The starting design is a 90-residue helical minibinder, and the model cannot place it with any confidence on its target, a bacterial acyltransferase. All structures and effects described here are computed predictions, untested by experiment.

Target sequence: MPVGFSAGRGASTYLGTMFDVGERGRVSLGNFALVHGARVICDSAVSIGDYALISWNVVLMDSYRVPAGVTERRALLERISGTSNRHLEWGVEARPISIGRNVWIGFDSCILPGVTIGEGSIVGARSVVVEDVDPYTVVAGNPARAIRVLDGNPGGAG

Starting binder: SMMEVLLIYVDKMVDLVADFFKDEKLEELAEKMKEAVEKGNVKKFIKLDKKFIKYLKKAVEEKMDDEEIKKVMKDGIEELEFLLKFLENN

Predicted structure:
């Protein structure tokens, strides 16, 4: 398997999906996962579970990459304005993202560093997920909040 | 193929939505749509998708009082309608 990216059986990336994987980043797609026009920024780990549906213009970012402090941010900008280096070090620690199996992330949503989305959950379109989502839960908004708990596993018999 | 991937994507969305509502008609349509995907019958899938969206709109208006979850479902309908148009034109 190529270092930095792996995909399960039947996994697909589609319509301008972009992977911006840092030197230490690892991205994995589960079996039959479908990523449709998303942007994945990964400096540590982003895992997308089996049968996950990631809609267009979704951003998954395990690092903010740009420091919040003004002094640190200015120093970063000055450093990167010179001759570019393919091994650019970001000043912000990455925190891995985990997307459970059967998760659906609606379009234009953003999943922030360190978030785990439990299996079977739905993220409403145009949401910003800043904290973990329990399994089989619908969340929406910015910041996203739980708005409904789903009735157990999809299909029941599966 | 791109068409096959989109059909699978829409079928998964339909399954999740039908399960959410526990509505007999939506579940029946979702099952028929799954069968159409398994048989590669794109024309039948598109016809069923149109019916699914129609009944889903009705279910959202009739069964939902919570404005936040109603918005989530309306956005999902928007996504389904966008993908339907793409399927019809290809």
């Amino acid at each position: 398997m190529p270092v930095g990216f792996s995909a399960g059986r039947g996994a697909s990336t589609y319509l301008g999906t972009m992977f911006d994987v840092g030197e230490r980043g690892r991205v994995s797609l589960g079996n039959f996962a479908l990523v449709h026009g998303a942007r994945v920024i990964c400096d540590s780990a982003v895992s997308i579970g089996d049968y996950a549906l990631i809609s267009w213009n979704v951003v998954l970012m395990d690092s903010y990459r740009v420091p919040a402090g003004v002094t640190e941010r200015r120093a970063l900008l000055e450093r990167i304005s010179g001759t570019s280096n393919r091994h650019l070090e970001w000043g912000v620690e990455a925190r891995p993202i985990s997307i459970g199996r059967n998760v659906w992330i609606g379009f234009d949503s953003c999943i922030l560093p360190g978030v785990t989305i439990g299996e079977g959950s739905i993220v409403g379109a145009r949401s910003v997920v800043v904290e973990d989502v329990d399994p089989y839960t619908v969340v929406a908004g910015n910041p996203a909040r739980a708005i409904r708990v789903l009735d157990g596993n999809p299909g029941g018999a599966g | 193929s791109m068409m096959e991937v989109l059909l699978i994507y829409v079928d998964k969305m339909v399954d999740l939505v039908a399960d959410f509502f526990k509505d007999e008609k939506l579940e029946e349509l979702a099952e028929k749509m799954k069968e159409a995907v398994e048989k590669g019958n794109v024309k039948k899938f598109i016809k069923l998708d149109k019916k699914f969206i129609k009944y889903l709109k009705k279910a959202v208006e009739e069964k939902m009082d919570d404005e936040e979850i109603k918005k989530v479902m309306k956005d999902g309908i928007e996504e389904l309608e966008f993908l339907l148009k793409f399927l019809e034109n290809n």

Each mutant is made from, and compared with, the template, meaning the best design so far. Replacements are always in the binder.

## Mutant 1: K12→R

K12→R/I69→D is predicted to weaken binding. The first replacement keeps a positive charge in helix 1, while the second puts an acid in place of a hydrophobic side chain in helix 4. Neither design docks reliably, so contacts cannot explain the loss.

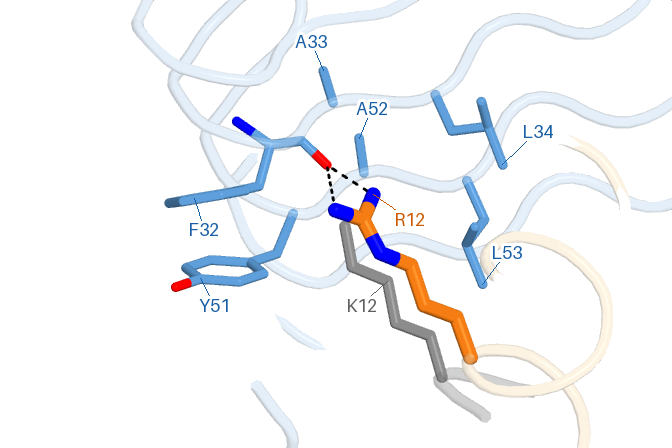
K12→R near target L34, Y51 and L53, with the old side chain gray, the new one orange and target residues blue. In every panel, a dashed line is a polar contact in that particular model; a bond that most other predictions lack is treated as absent in the text.

## Mutant 2: E79→K/F82→M

Within the binder, the E79→K/F82→M change decreases predicted affinity. It reverses a charge and removes an aromatic ring in helix 4. The placement remains uncertain, and neither replacement can be singled out.

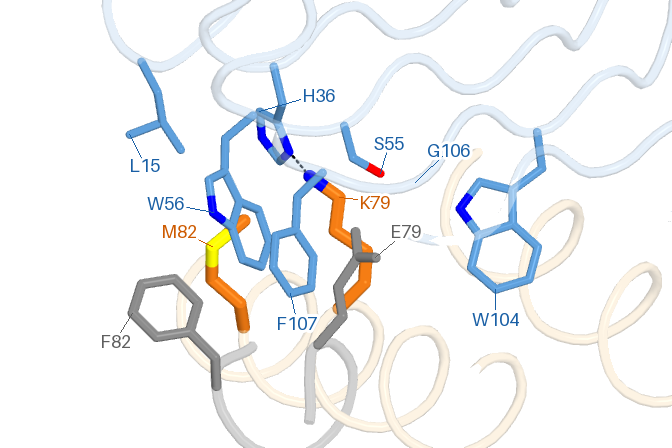
E79→K/F82→M with target S55, W56, W104 and F107.

## Mutant 3: L16→F

Bottom line on L16→F: predicted binding is about the same. A larger hydrophobic side chain in helix 1 does not settle the binder onto the target.

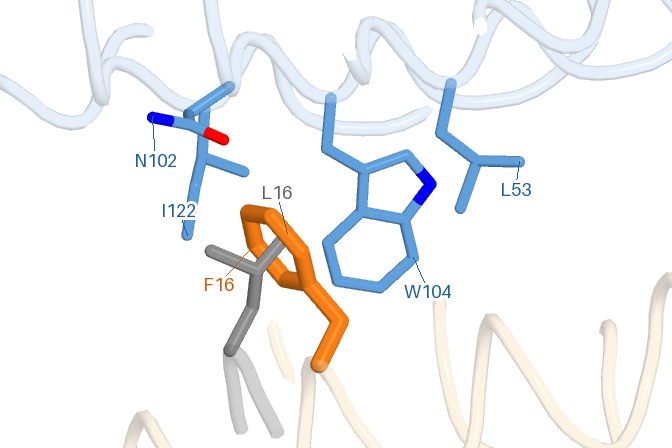
L16→F with target L53, W104 and I122.

## Mutant 4: L6→N

Our model estimates that L6→N boosts binding. The binder now has an identifiable position, with its new helix 1 asparagine grazing target H36. So light a contact hardly explains the gain. This mutant becomes the template.

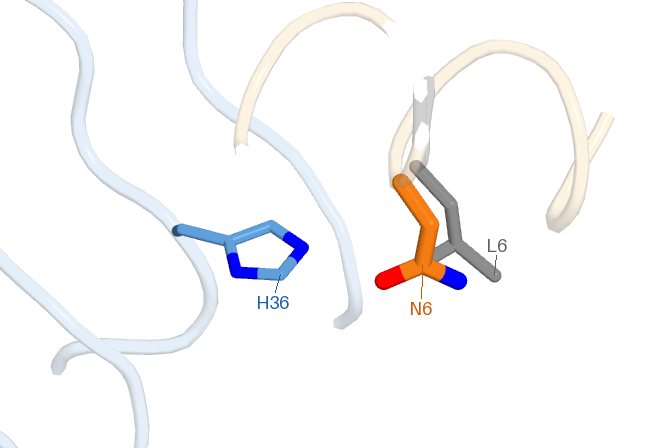
L6→N beside target H36, with the old binder laid onto the new pose.

## Mutant 5: I8→L

Following I8→L, modelled binding is essentially unaltered. Both isomers only brush target L34 from helix 1, so their different branching probably matters little in this pose. The template keeps I8.

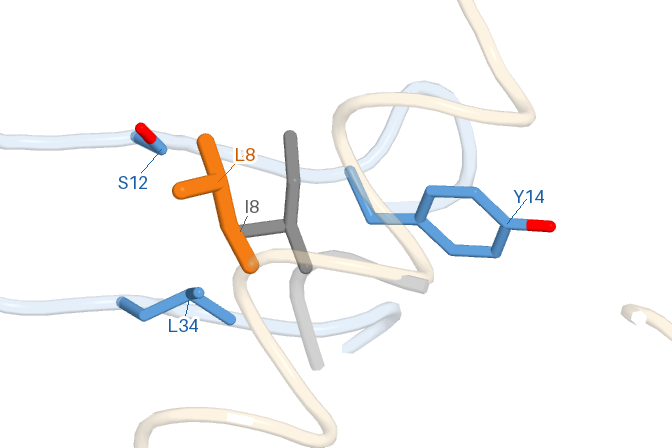
I8→L with target Y14 and L34.

## Mutant 6: F52→Y/I69→L

F52→Y/I69→L greatly improves predicted binding. Binder position 52, in helix 3, has no consistent contact with the target either way, and L69 lies against target I147 and R148 just as I69 did.

The visible difference is a shift of the whole binder. Its I8 gains target L53, its Y9 gains target W56, and its K12 hydrogen-bonds to the backbone of target Y51. Meanwhile binder M2, Y9 and M13 lose packing against target L15, S55 and W104, respectively. The new seating may account for the gain, but we cannot tell which replacement causes it. Both enter the template.

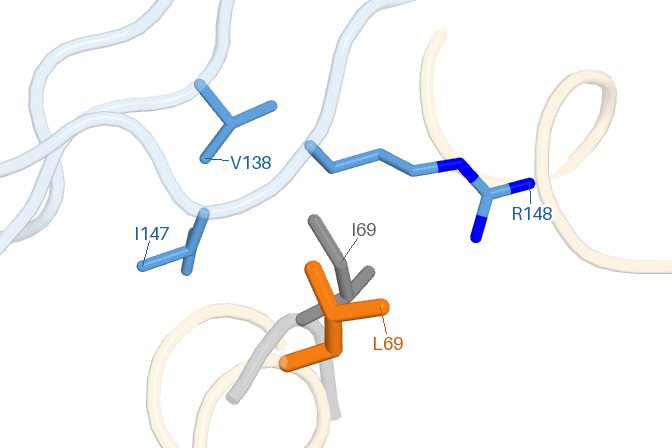
I69→L with target V138, I147 and R148.

## Mutant 7: D19→S

The D19→S change leaves predicted affinity about where it was. In helix 1, D19 rests against target L150 and has a backbone hydrogen bond with target R148, but sits near the like-charged target D151. Serine removes that repulsion, loses the bond and only skims L150, while binder I8 gains target L34. These effects may cancel, and D19 stays.

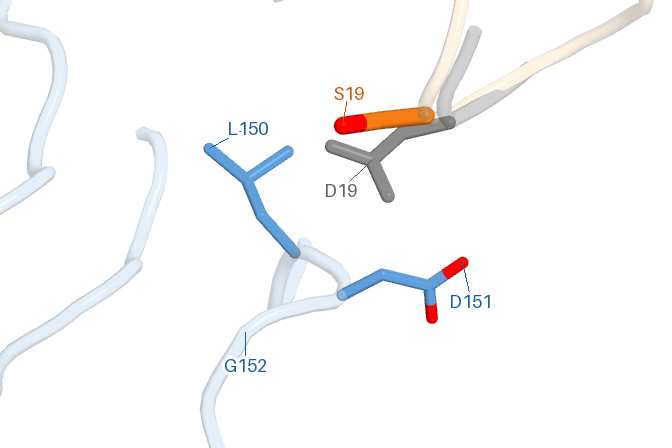
D19→S with target L150, D151 and G152.

## Mutant 8: E79→P

Bottom line on E79→P: much poorer predicted binding. Binder E79 hydrogen-bonds to target S55, W104 and the backbone of F107, and nestles against target W56, W104 and F107. With proline, the model can no longer place the binder reliably. Proline cannot make those side-chain bonds and also tends to disrupt helices, so either effect could contribute.

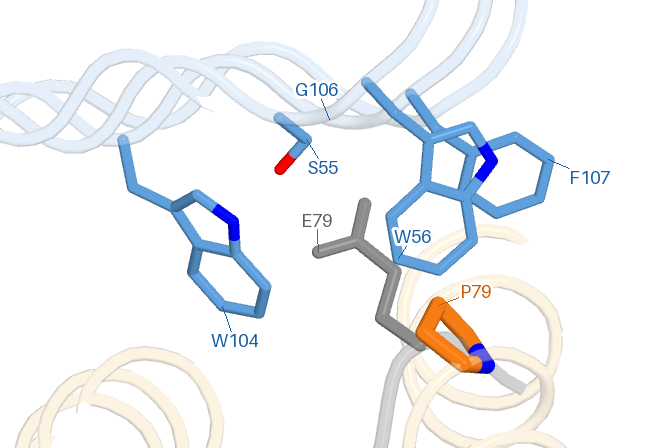
E79→P with target S55, W56, W104 and F107.

## Mutant 9: Y9→F/E78→S

Our model estimates that Y9→F/E78→S sharply diminishes binding. Without its hydroxyl, binder residue 9 loses a hydrogen bond to target S55. Its ring keeps target L53 but leaves W56 for L34, H36 and S55. In helix 4, the short serine gives up both the salt bridge to target R126 and the contact with target F107.

The binder shifts, and its L16 trades target I122 for W104. Two polar anchors vanish together, so their shares of the loss are unknown.

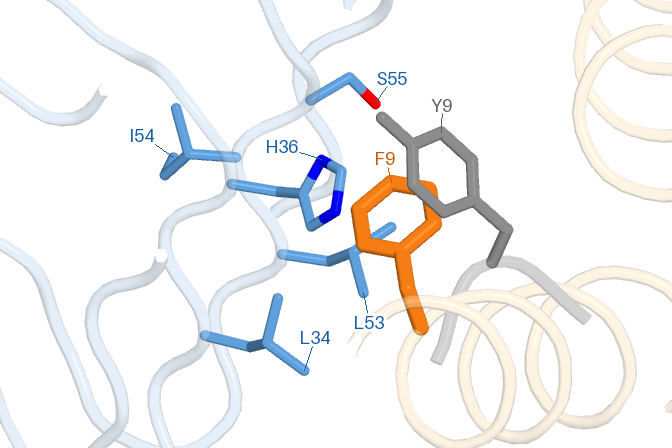
Y9→F with target L34, H36, L53 and S55, with the old binder laid onto the new pose.

## Mutant 10: V5→T/I8→M

Following V5→T/I8→M, predicted binding is reduced. Binder V5 touches target Y14 and L34, whereas the more polar threonine keeps only Y14. Methionine at position 8 leaves target L53 for Y14. The pose shifts, giving binder N6 a hydrogen bond to target H36, but binder Y9 loses target W56, and binder K12 loses target W104 and the Y51 backbone. The new contacts apparently do not repay those losses.

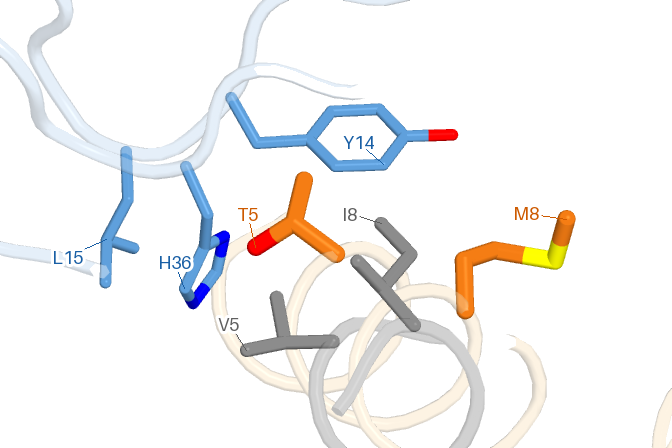
V5→T/I8→M with target Y14, L15 and H36, with the old binder laid onto the new pose.

## Mutant 11: E78→P

E78→P is predicted to weaken binding severely, and the docking becomes uncertain. As with serine, the glutamate that pairs with target R126 and lies against target F107 is gone. Proline may also distort helix 4, so this is not a clean test of the salt bridge.

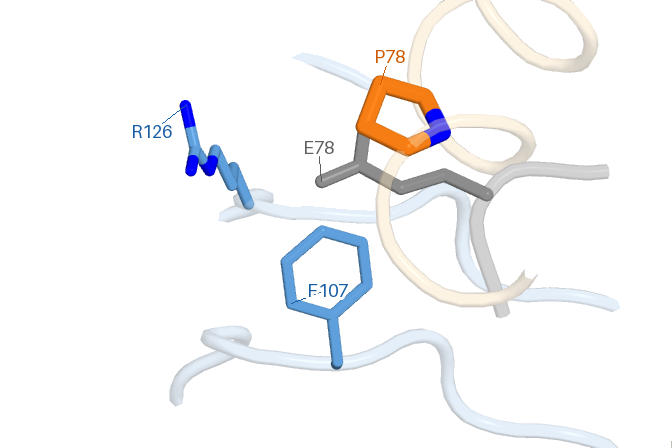
E78→P with target F107 and R126.

## Mutant 12: S1→W/K12→Q

The S1→W/K12→Q change lowers computed affinity. At the binder's N-terminus, tryptophan merely grazes target Y14, as serine does. Glutamine keeps lysine's contacts with target L53 and W104 but loses its hydrogen bonds to the backbones of target Y51 and N102. Binder Y9 also loses target W56. Lysine's long reach and charged tip plausibly suit these backbone carbonyls, although the pair does not isolate that effect.

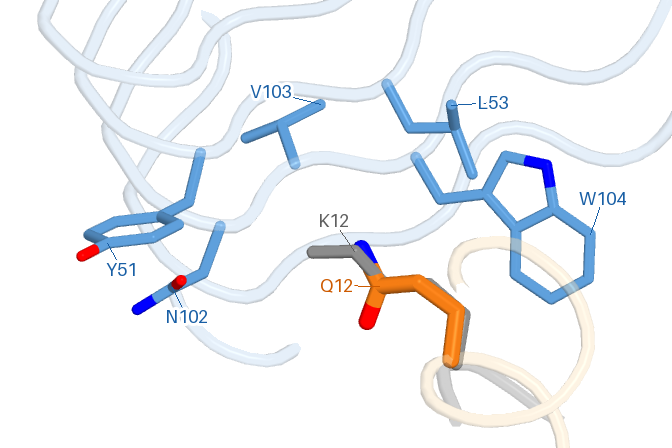
K12→Q with target Y51, L53, N102 and W104.

## Mutant 13: E79→L/F82→M

Bottom line on E79→L/F82→M: far poorer predicted binding, with no dependable placement. Leucine suits helices but cannot reproduce glutamate's hydrogen bonds, and methionine removes the ring that rests against target W56. Either loss could matter.

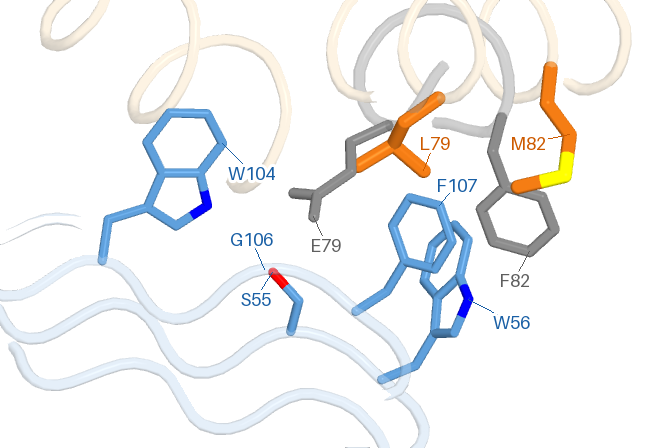
E79→L/F82→M with target S55, W56, W104 and F107.

## Mutant 14: L16→F

Our model estimates that L16→F, made on the current template, boosts binding. Leucine reaches only target I122, while phenylalanine spans target W104, I122 and V138, probably filling this hydrophobic patch better. Binder V72 gains target G124, though binder I8 loses target L53.

The same replacement was neutral in mutant 3, which suggests that the ring helps only once the binder is suitably seated. F16 joins the template.

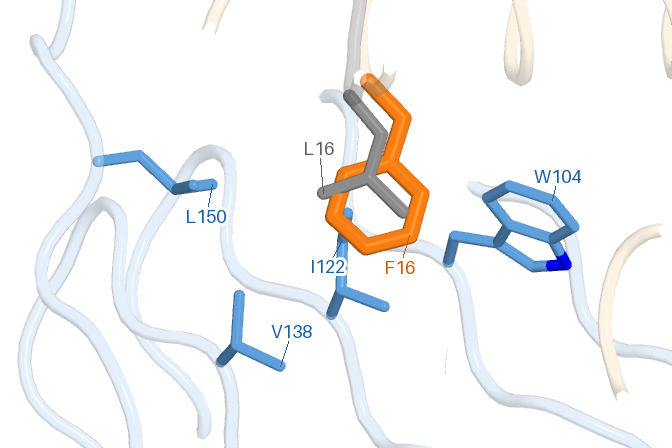
L16→F with target W104, I122, V138 and L150.

## Mutant 15: E79→F

Following E79→F, modelled binding is greatly reduced. The ring still contacts target W56 and F107, but loses W104 and all of glutamate's hydrogen bonds. Across the interface, binder Y9 loses target W56 and binder K12 loses its bonds to the target backbone. With no proline or second replacement involved, this is the clearest sign that position 79 needs hydrogen-bond acceptors despite its aromatic surroundings.

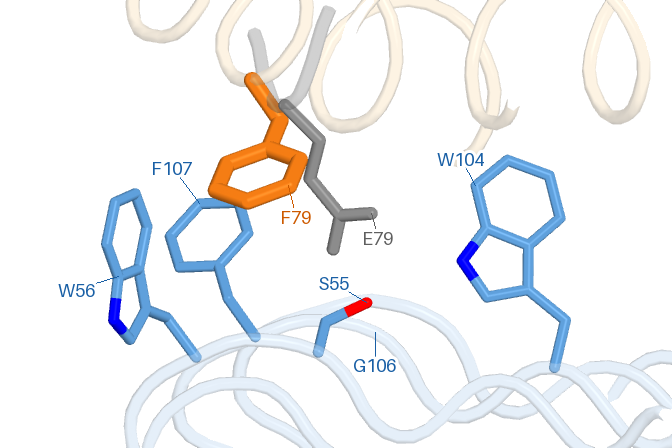
E79→F with target S55, W56, W104 and F107.

## Mutant 16: K71→Q

K71→Q has no appreciable effect on predicted binding. Glutamine removes a positive charge in helix 4 near target R126 and forms no lasting contact of its own. The repulsion is presumably mild, and K71 stays.

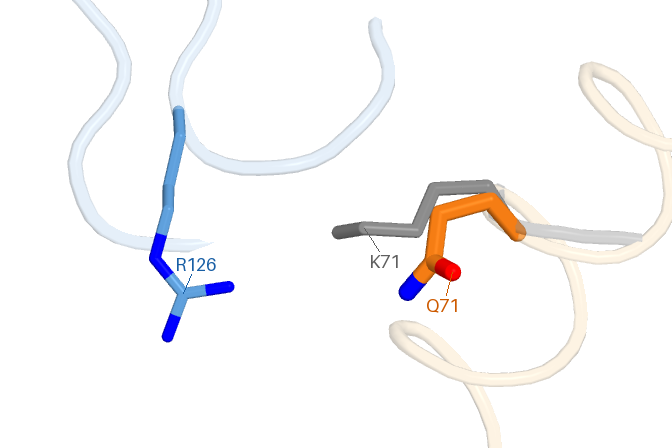
K71→Q beside target R126.

## Mutant 17: N6→I/I8→V

Within the binder, the N6→I/I8→V change increases predicted affinity. Neither residue at position 6 consistently touches the target, while the smaller valine at position 8 meets target L53 instead of L34. Binder Y9 gains packing against target S55. In exchange, binder K12 loses its bond to the target N102 backbone, and binder E79 loses packing against target W104.

Helix 1 may fit more snugly, but these mixed changes do not clearly explain the gain or assign it to one replacement. Both are kept.

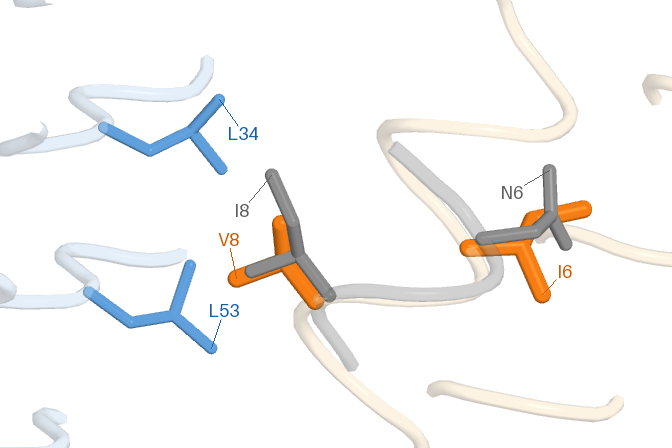
N6→I/I8→V with target L34 and L53.

## What this target wants

Mutant 17 is the best design overall, carrying L6→I/I8→V/L16→F/F52→Y/I69→L relative to the start. Its interface is confidently modelled, and its predicted binding is far better than the starting design's.

Final binder: SMMEVILVYVDKMVDFVADFFKDEKLEELAEKMKEAVEKGNVKKFIKLDKKYIKYLKKAVEEKMDDEELKKVMKDGIEELEFLLKFLENN

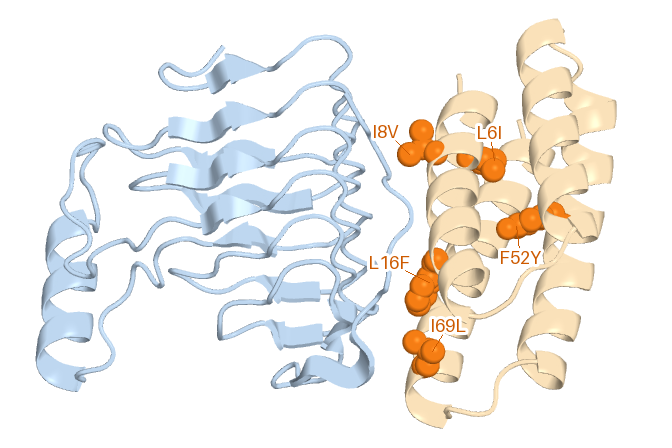
The final complex, with the target pale blue, the binder pale orange and side chains that differ from the start as orange spheres.

The predictions favor a binder that lays helices 1 and 4 across a largely hydrophobic surface, with precisely placed polar anchors. In helix 1, they favor small hydrophobic residues at 5 and 8, against target Y14, L34 and L53, and phenylalanine at 16, against target W104, I122 and V138. Binder Y9 supplies a ring plus hydrogen bonds to target H36 and S55, and binder K12 bonds to target N102 and the Y51 backbone. The evidence for 5, 8, 9 and 12 rests mainly on paired replacements.

In helix 4, the strongest preference is for glutamate at 79, bonding to target S55, W104 and the F107 backbone. Binder D75 and E78 pair with target R126, and D66 in the preceding loop pairs with target R148. Binder F82 and L83 cover target W56, while binder L69 and V72 meet target R148 and V138. Of these acids, D66 and D75 are never varied, so their importance is inferred from the structure alone.

The predictions argue against proline at 78 or 79, hydrophobic substitutes for E79, and stripping the polar groups that anchor the two helices. Removing the like charges at binder positions 19 and 71 brings no clear predicted benefit.